# Shaping a Minibinder Against a Probable Acyltransferase

The starting design is a 66-residue minibinder that lays its second strand alongside a strand of its target, a probable acyltransferase. A loop and a helix cover the neighbouring surface.

Target sequence: METQYVTLFTDAPLTLDSGATLADVTIAYETYGELSPNRDNAILVCHALSGTAHAAGYHSPESRKPGWWDHYIGPGKPFDTDRFFVISSNNIGGCNGTTGPSSINPETGRPWGLKFPMITIGDIVRAQHALVEFLGVKKLLCVAGGSMGGMQAAQWALDYPEQVASCVCIAATPRLSAQNIAFNAVARQAIMADPHFNGGDYYDLPGDPEPRQRPANGLALARMMAHITYLSEQGLHEKFGRRLQDRESLSYGFETDFAVESYLMYQGSKFVHQFDANTYLYITKAMEYFDPFPPPKRPPDAWPHATPNSWS

Starting binder sequence: MFEIISITVRPGPDSPVYLELLIILLPGSRLDDILSEDDAIELARDYFRERFPGYDNFEIVEIRRF

Binder Glu20, Leu22, Ile24 and Leu26 form a ladder of backbone hydrogen bonds with target Ala171, Cys169, Cys167 and Ala165. Binder Leu35, in the loop, rests against target Pro78 and Phe79, while the binder's helix brings Leu43 and Tyr47 onto target Ile170.

All the structures and binding changes here are computed predictions, not measurements. Each step mutates the parent sequence, meaning the best design so far, and only an improvement is carried forward.

## The paired strand and its neighbours

Step 1. Do E20I and L21Y leave binding unchanged?

Result: No, predicted binding goes down. Binder Leu21 lay against target Val168 and Ile170. In the variant the pose shifts, and Tyr21 takes over binder Leu22's backbone bond to target Cys169. Binder position 20 trades its backbone bond with target Ala171 for contact with Ile170. The strand seems to slip out of register, showing how side chains can disturb even a pairing made through the backbone.

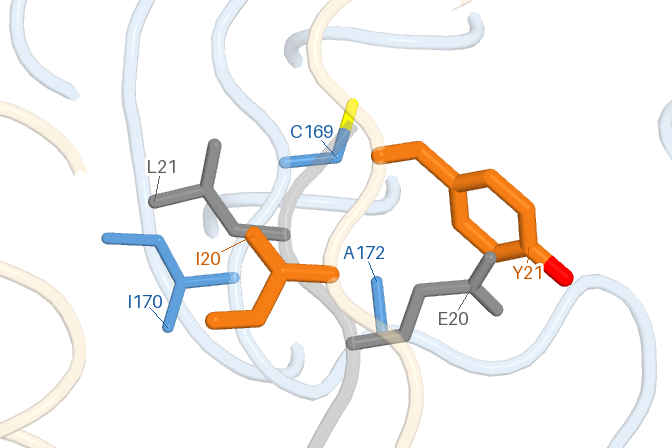
L21Y and E20I near target Cys169 and Ile170, with the old binder laid onto the new pose, old side chains in gray, new ones in orange and target residues in blue. Only one of the repeated predictions is pictured each time, with dashes for its possible hydrogen bonds; some don't hold up in repeat predictions, and the text doesn't count them.

Step 2. Are E20P, L22E, L35K and E50F bad news for binding?

Result: Yes, predicted binding suffers badly. The variant cannot be placed reliably, so only the old contacts offer clues. Proline lacks an amide hydrogen and may break the pairing with target Ala171. Charges replace binder Leu22, which touched target Trp311, and binder Leu35, which touched target Pro78 and Phe79. Binder Glu50 had no stable partner. Any of the four could contribute.

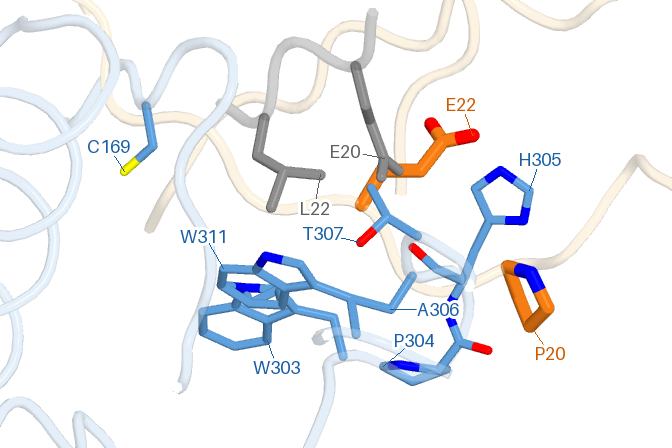
L22E and E20P, laid onto the earlier design's pose, near target Cys169, Trp303, His305 and Trp311.

Step 3. Do I4Y, E20S, L21F and Y47M compromise binding relative to the parent sequence?

Result: Yes, modelled binding falls steeply, again without a trustworthy pose. Binder Ile4 had no consistent contact, but Glu20 paired with the target strand, and binder Leu21 and Tyr47 both met target Ile170. Changing them together may unsettle the centre of the interface.

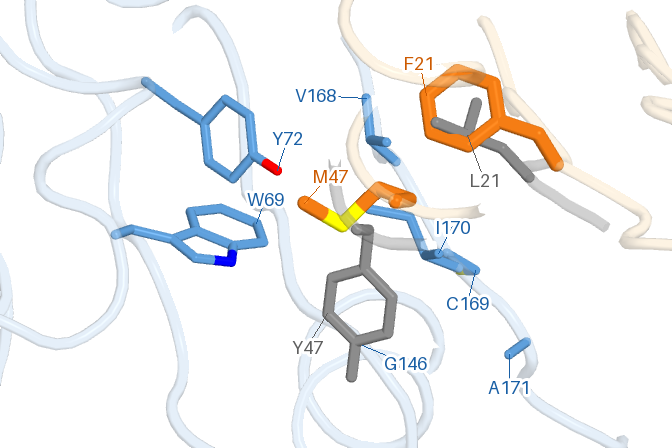
Y47M and L21F with target Trp69, Gly146, Val168 and Ile170.

Step 4. Does the variant with L21I and L43F bind less or more tightly than the parent sequence?

Result: Less tightly, by prediction. Binder Phe43 keeps leucine's partners and adds target Trp69 and Pro78, while binder Ile21 loses target Val168. The lost contact or the bulkier ring could be responsible.

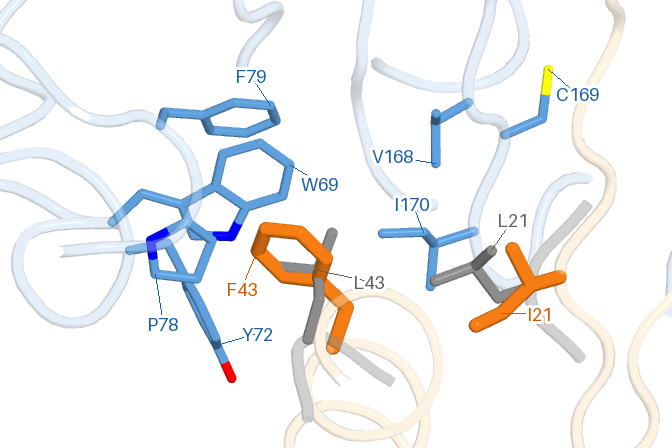
L43F and L21I among target Trp69, Tyr72, Pro78, Val168 and Ile170.

## The loop and the start of the helix

Step 5. Would L35F count as an affinity-maturing mutation?

Result: Yes, predicted affinity rises sharply. Binder Phe35 meets the same target residues as leucine, Pro78 and Phe79, and binder Ile34 now reaches Phe79 too. Aromatic rings stack well against proline and other aromatics, which probably gives a closer fit. L35F enters the parent sequence.

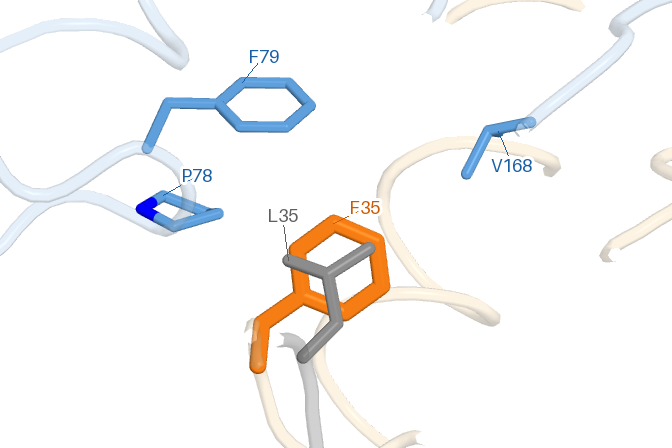
L35F beside target Pro78, Phe79 and Val168.

Step 6. Does D39A leave binding unchanged?

Result: Yes, computed binding is about the same. Alanine gives up this helix position's contact with target Pro78. Binder Ile34 also loses target Phe79, and binder Asp46 loses a hydrogen bond to target Tyr72. These contacts appear dispensable, but with no gain, Asp39 stays.

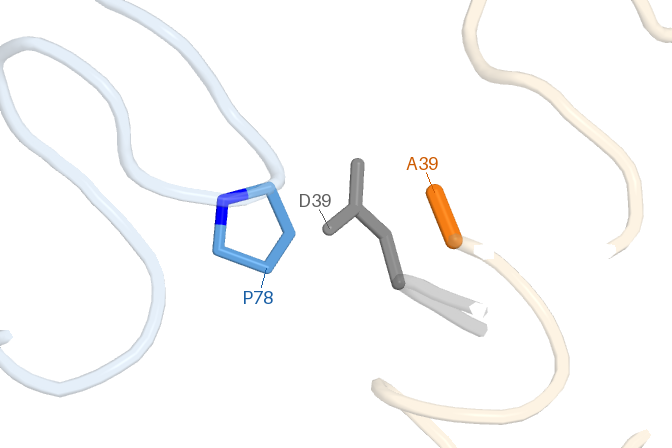
D39A beside target Pro78.

Step 7. Are F2I and L26Q bad news for binding?

Result: No, good news: predicted binding rises. Binder Leu26 leaned on target Pro161, Val164 and Ala165. Gln26 keeps the Ala165 contacts and hydrogen-bonds to the backbone of Pro161, a natural partner for its amide. Binder position 2 has no lasting contact before or after, so glutamine is the likelier cause, though it is not tested alone. Both mutations join the parent sequence.

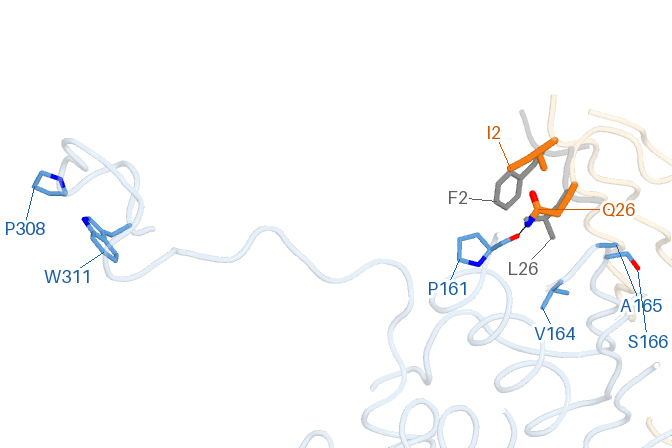
L26Q and F2I with target Pro161, Val164, Ala165 and Trp311.

## Across the strand and the helix

Step 8. Does I23F compromise binding relative to the parent sequence?

Result: Yes, modelled binding weakens. Both side chains touch target Val168 from the binder's strand, so the contacts do not explain the loss.

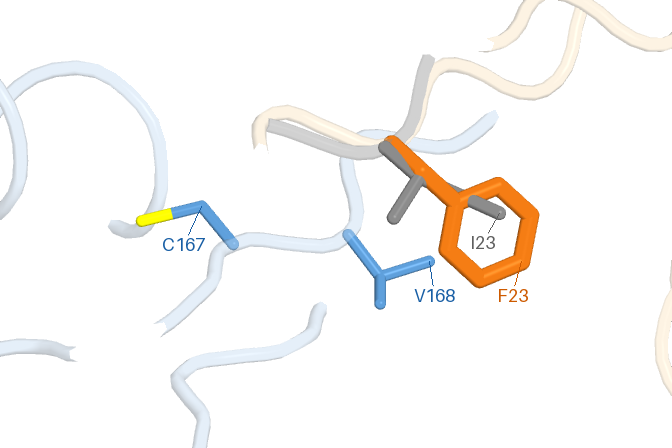
I23F beside target Cys167 and Val168.

Step 9. With L25G and L43M, does the binder hold its target less or more tightly?

Result: Far less tightly, in the prediction. Binder Met43 adds target Trp69 and Phe79 to its partners, and binder position 25 only grazes the target either way. Elsewhere the binder's loop gains contacts with target Ser166 and Val168, but its Ser29 loses a hydrogen bond to target Ala165. Flexible glycine may loosen the strand, although methionine could share the blame.

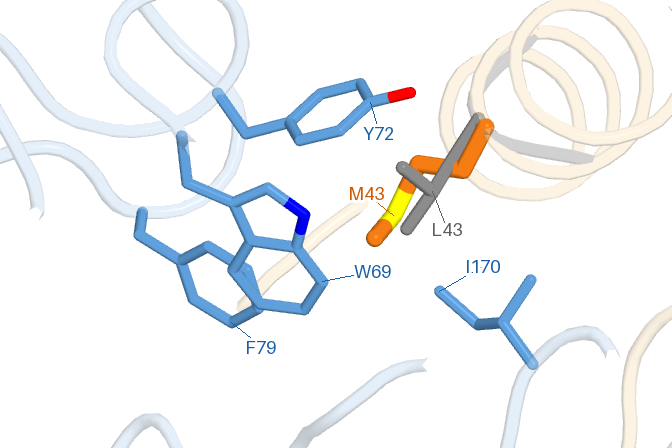
L43M among target Trp69, Tyr72, Phe79 and Ile170.

Step 10. Would L19W, Q26F, Y47Q and Y55H mature affinity?

Result: No, they erode predicted affinity severely. Binder Phe26 touches more of the target but forfeits the hydrogen bond to Pro161. Binder Gln47 keeps target Ile170 while losing tyrosine's contact with Gly146 and hydrogen bond to Trp69. Binder position 19 moves from target Ala171 to Ile170, and binder His55 adds target Gly235. The lost hydrogen bonds plausibly matter, but no mutation is isolated.

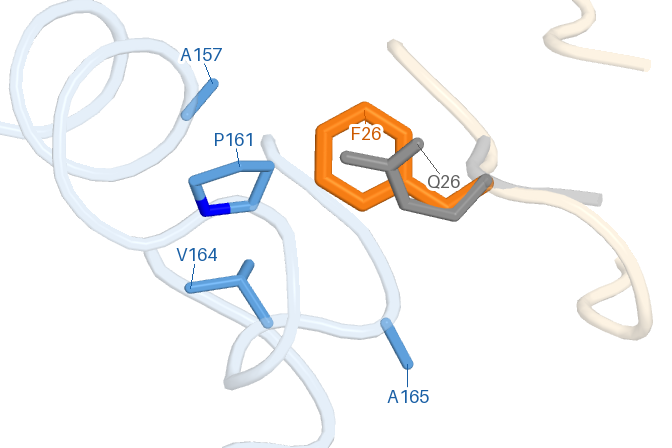
Q26F with target Ala157, Pro161, Val164 and Ala165.

Step 11. Do L21I and Y55W leave binding unchanged?

Result: No, computed binding drops. Binder position 55 swaps target Gln234 for Glu238, and binder Gln26 loses its bond to target Pro161. As in step 4, binder Ile21 misses target Val168, suggesting that leucine's shape better spans Val168 and Ile170.

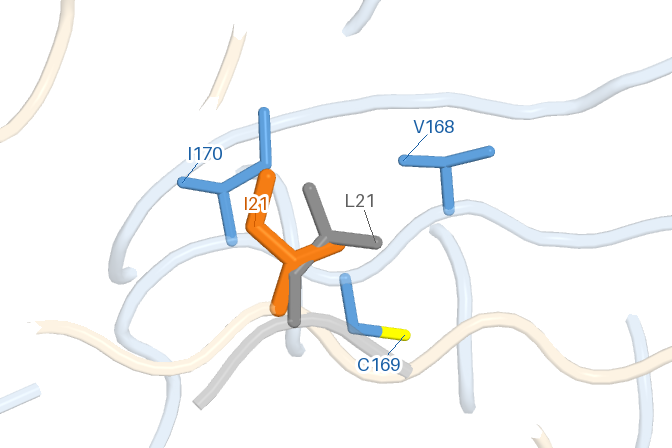
L21I beside target Val168, Cys169 and Ile170.

Step 12. Is Y47W bad news for binding?

Result: No, the news is neutral: predicted binding holds about level. Binder Trp47 still covers target Gly146 and Ile170 but loses Trp69, which binder Leu43 now touches. An aromatic ring may matter more here than tyrosine's hydrogen bond. The parent sequence keeps Tyr47.

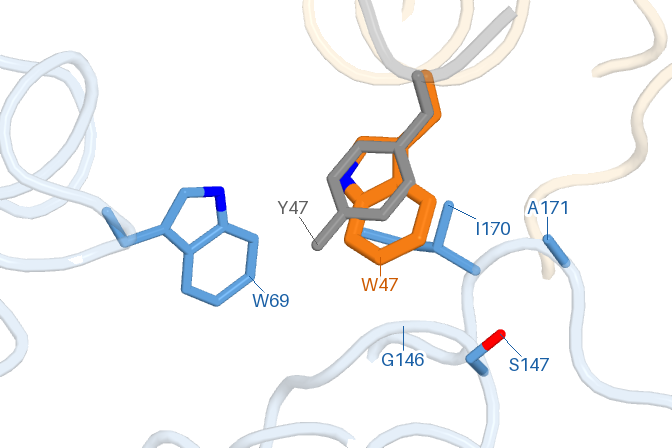
Y47W with target Trp69, Gly146 and Ile170.

Step 13. Do I23A, E42R, L43I and G54Q compromise binding?

Result: No, they improve predicted binding. In the helix, binder Arg42 hydrogen-bonds to target His71, where glutamate had no regular partner. Binder Gly54 merely brushed target Glu238, whereas Gln54 hydrogen-bonds to target Ser232 and lies against Gln234, Gly235 and Glu238. Binder Ile43 keeps target Tyr72 and trades Ile170 for Pro78, while binder Ala23 nearly lets go of target Val168. Longer polar side chains at the rim may supply the gain, though the credit cannot be divided. All four are carried forward.

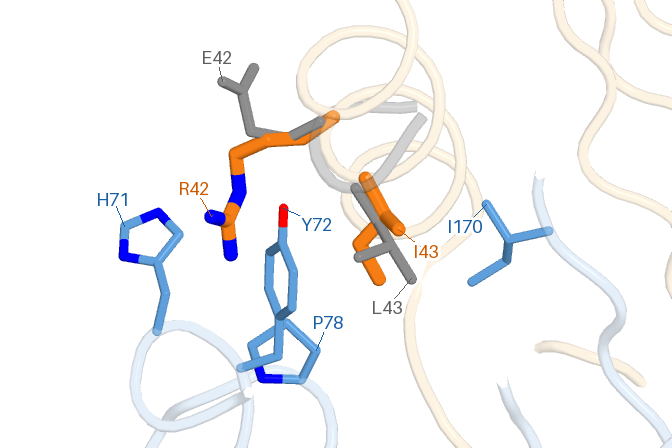
L43I and E42R with target His71, Tyr72, Pro78 and Ile170.

Step 14. Does the variant with E20D, I24L, Y47L and F52L bind less or more tightly?

Result: Much less tightly, by prediction, and no dependable pose emerges. Binder Glu20 hydrogen-bonded to target His305, binder Ile24 sat against target Cys167 and Trp311, and binder Phe52 had no settled contact. Aspartate and leucine favor strands less than glutamate and isoleucine, and binder position 47 loses its ring, so several modest changes may add up.

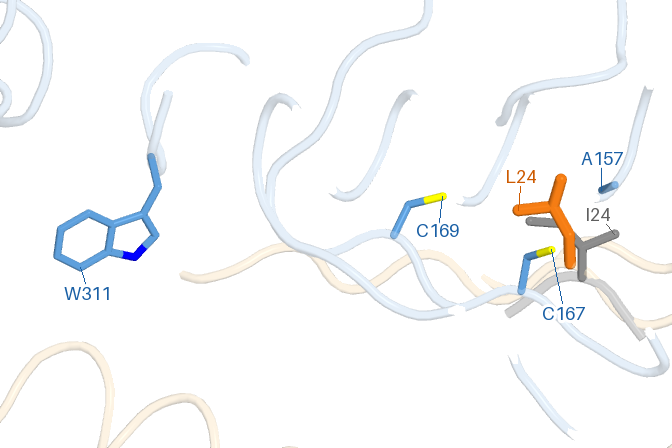
I24L among target Ala157, Cys167, Cys169 and Trp311.

## The whole interface

The best design comes from step 13. It carries F2I, I23A, L26Q, L35F, E42R, L43I and G54Q, has a confidently modelled interface, and is predicted to bind far better than the start.

Final binder sequence: MIEIISITVRPGPDSPVYLELLAILQPGSRLDDIFSEDDAIRIARDYFRERFPQYDNFEIVEIRRF

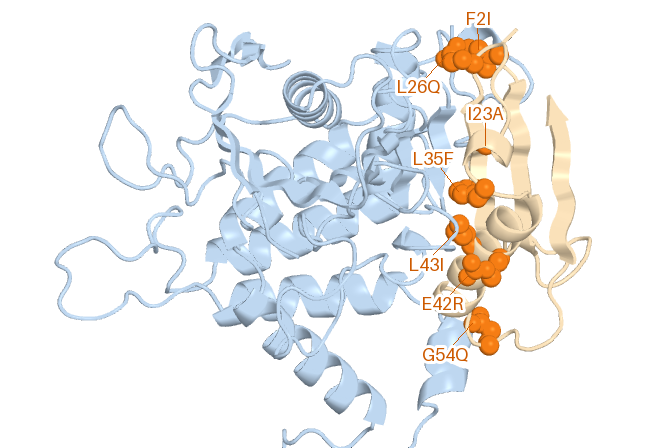
The final complex, with the target in pale blue, the binder in pale orange and side chains that differ from the start as orange spheres.

What does this target want? The predictions favor a binder strand paired in register with target Ala165 through Ala171, keeping Glu20 and the hydrophobic Leu21, Leu22 and Ile24. The clearest gain is phenylalanine at binder position 35, against target Pro78 and Phe79. At binder position 47, either tyrosine or tryptophan serves. Around the rim, the predictions favor long hydrogen-bonding side chains at binder positions 26, 42 and 54, though that evidence comes from combined mutations.

They disfavor phenylalanine at binder position 23, where isoleucine or alanine fits. With less certainty about individual causes, they also argue against proline or glycine in the paired strand, replacing Leu21, charges at positions 22 and 35, and phenylalanine or methionine rather than leucine or isoleucine at 43. Touching more target residues does not by itself improve predicted binding.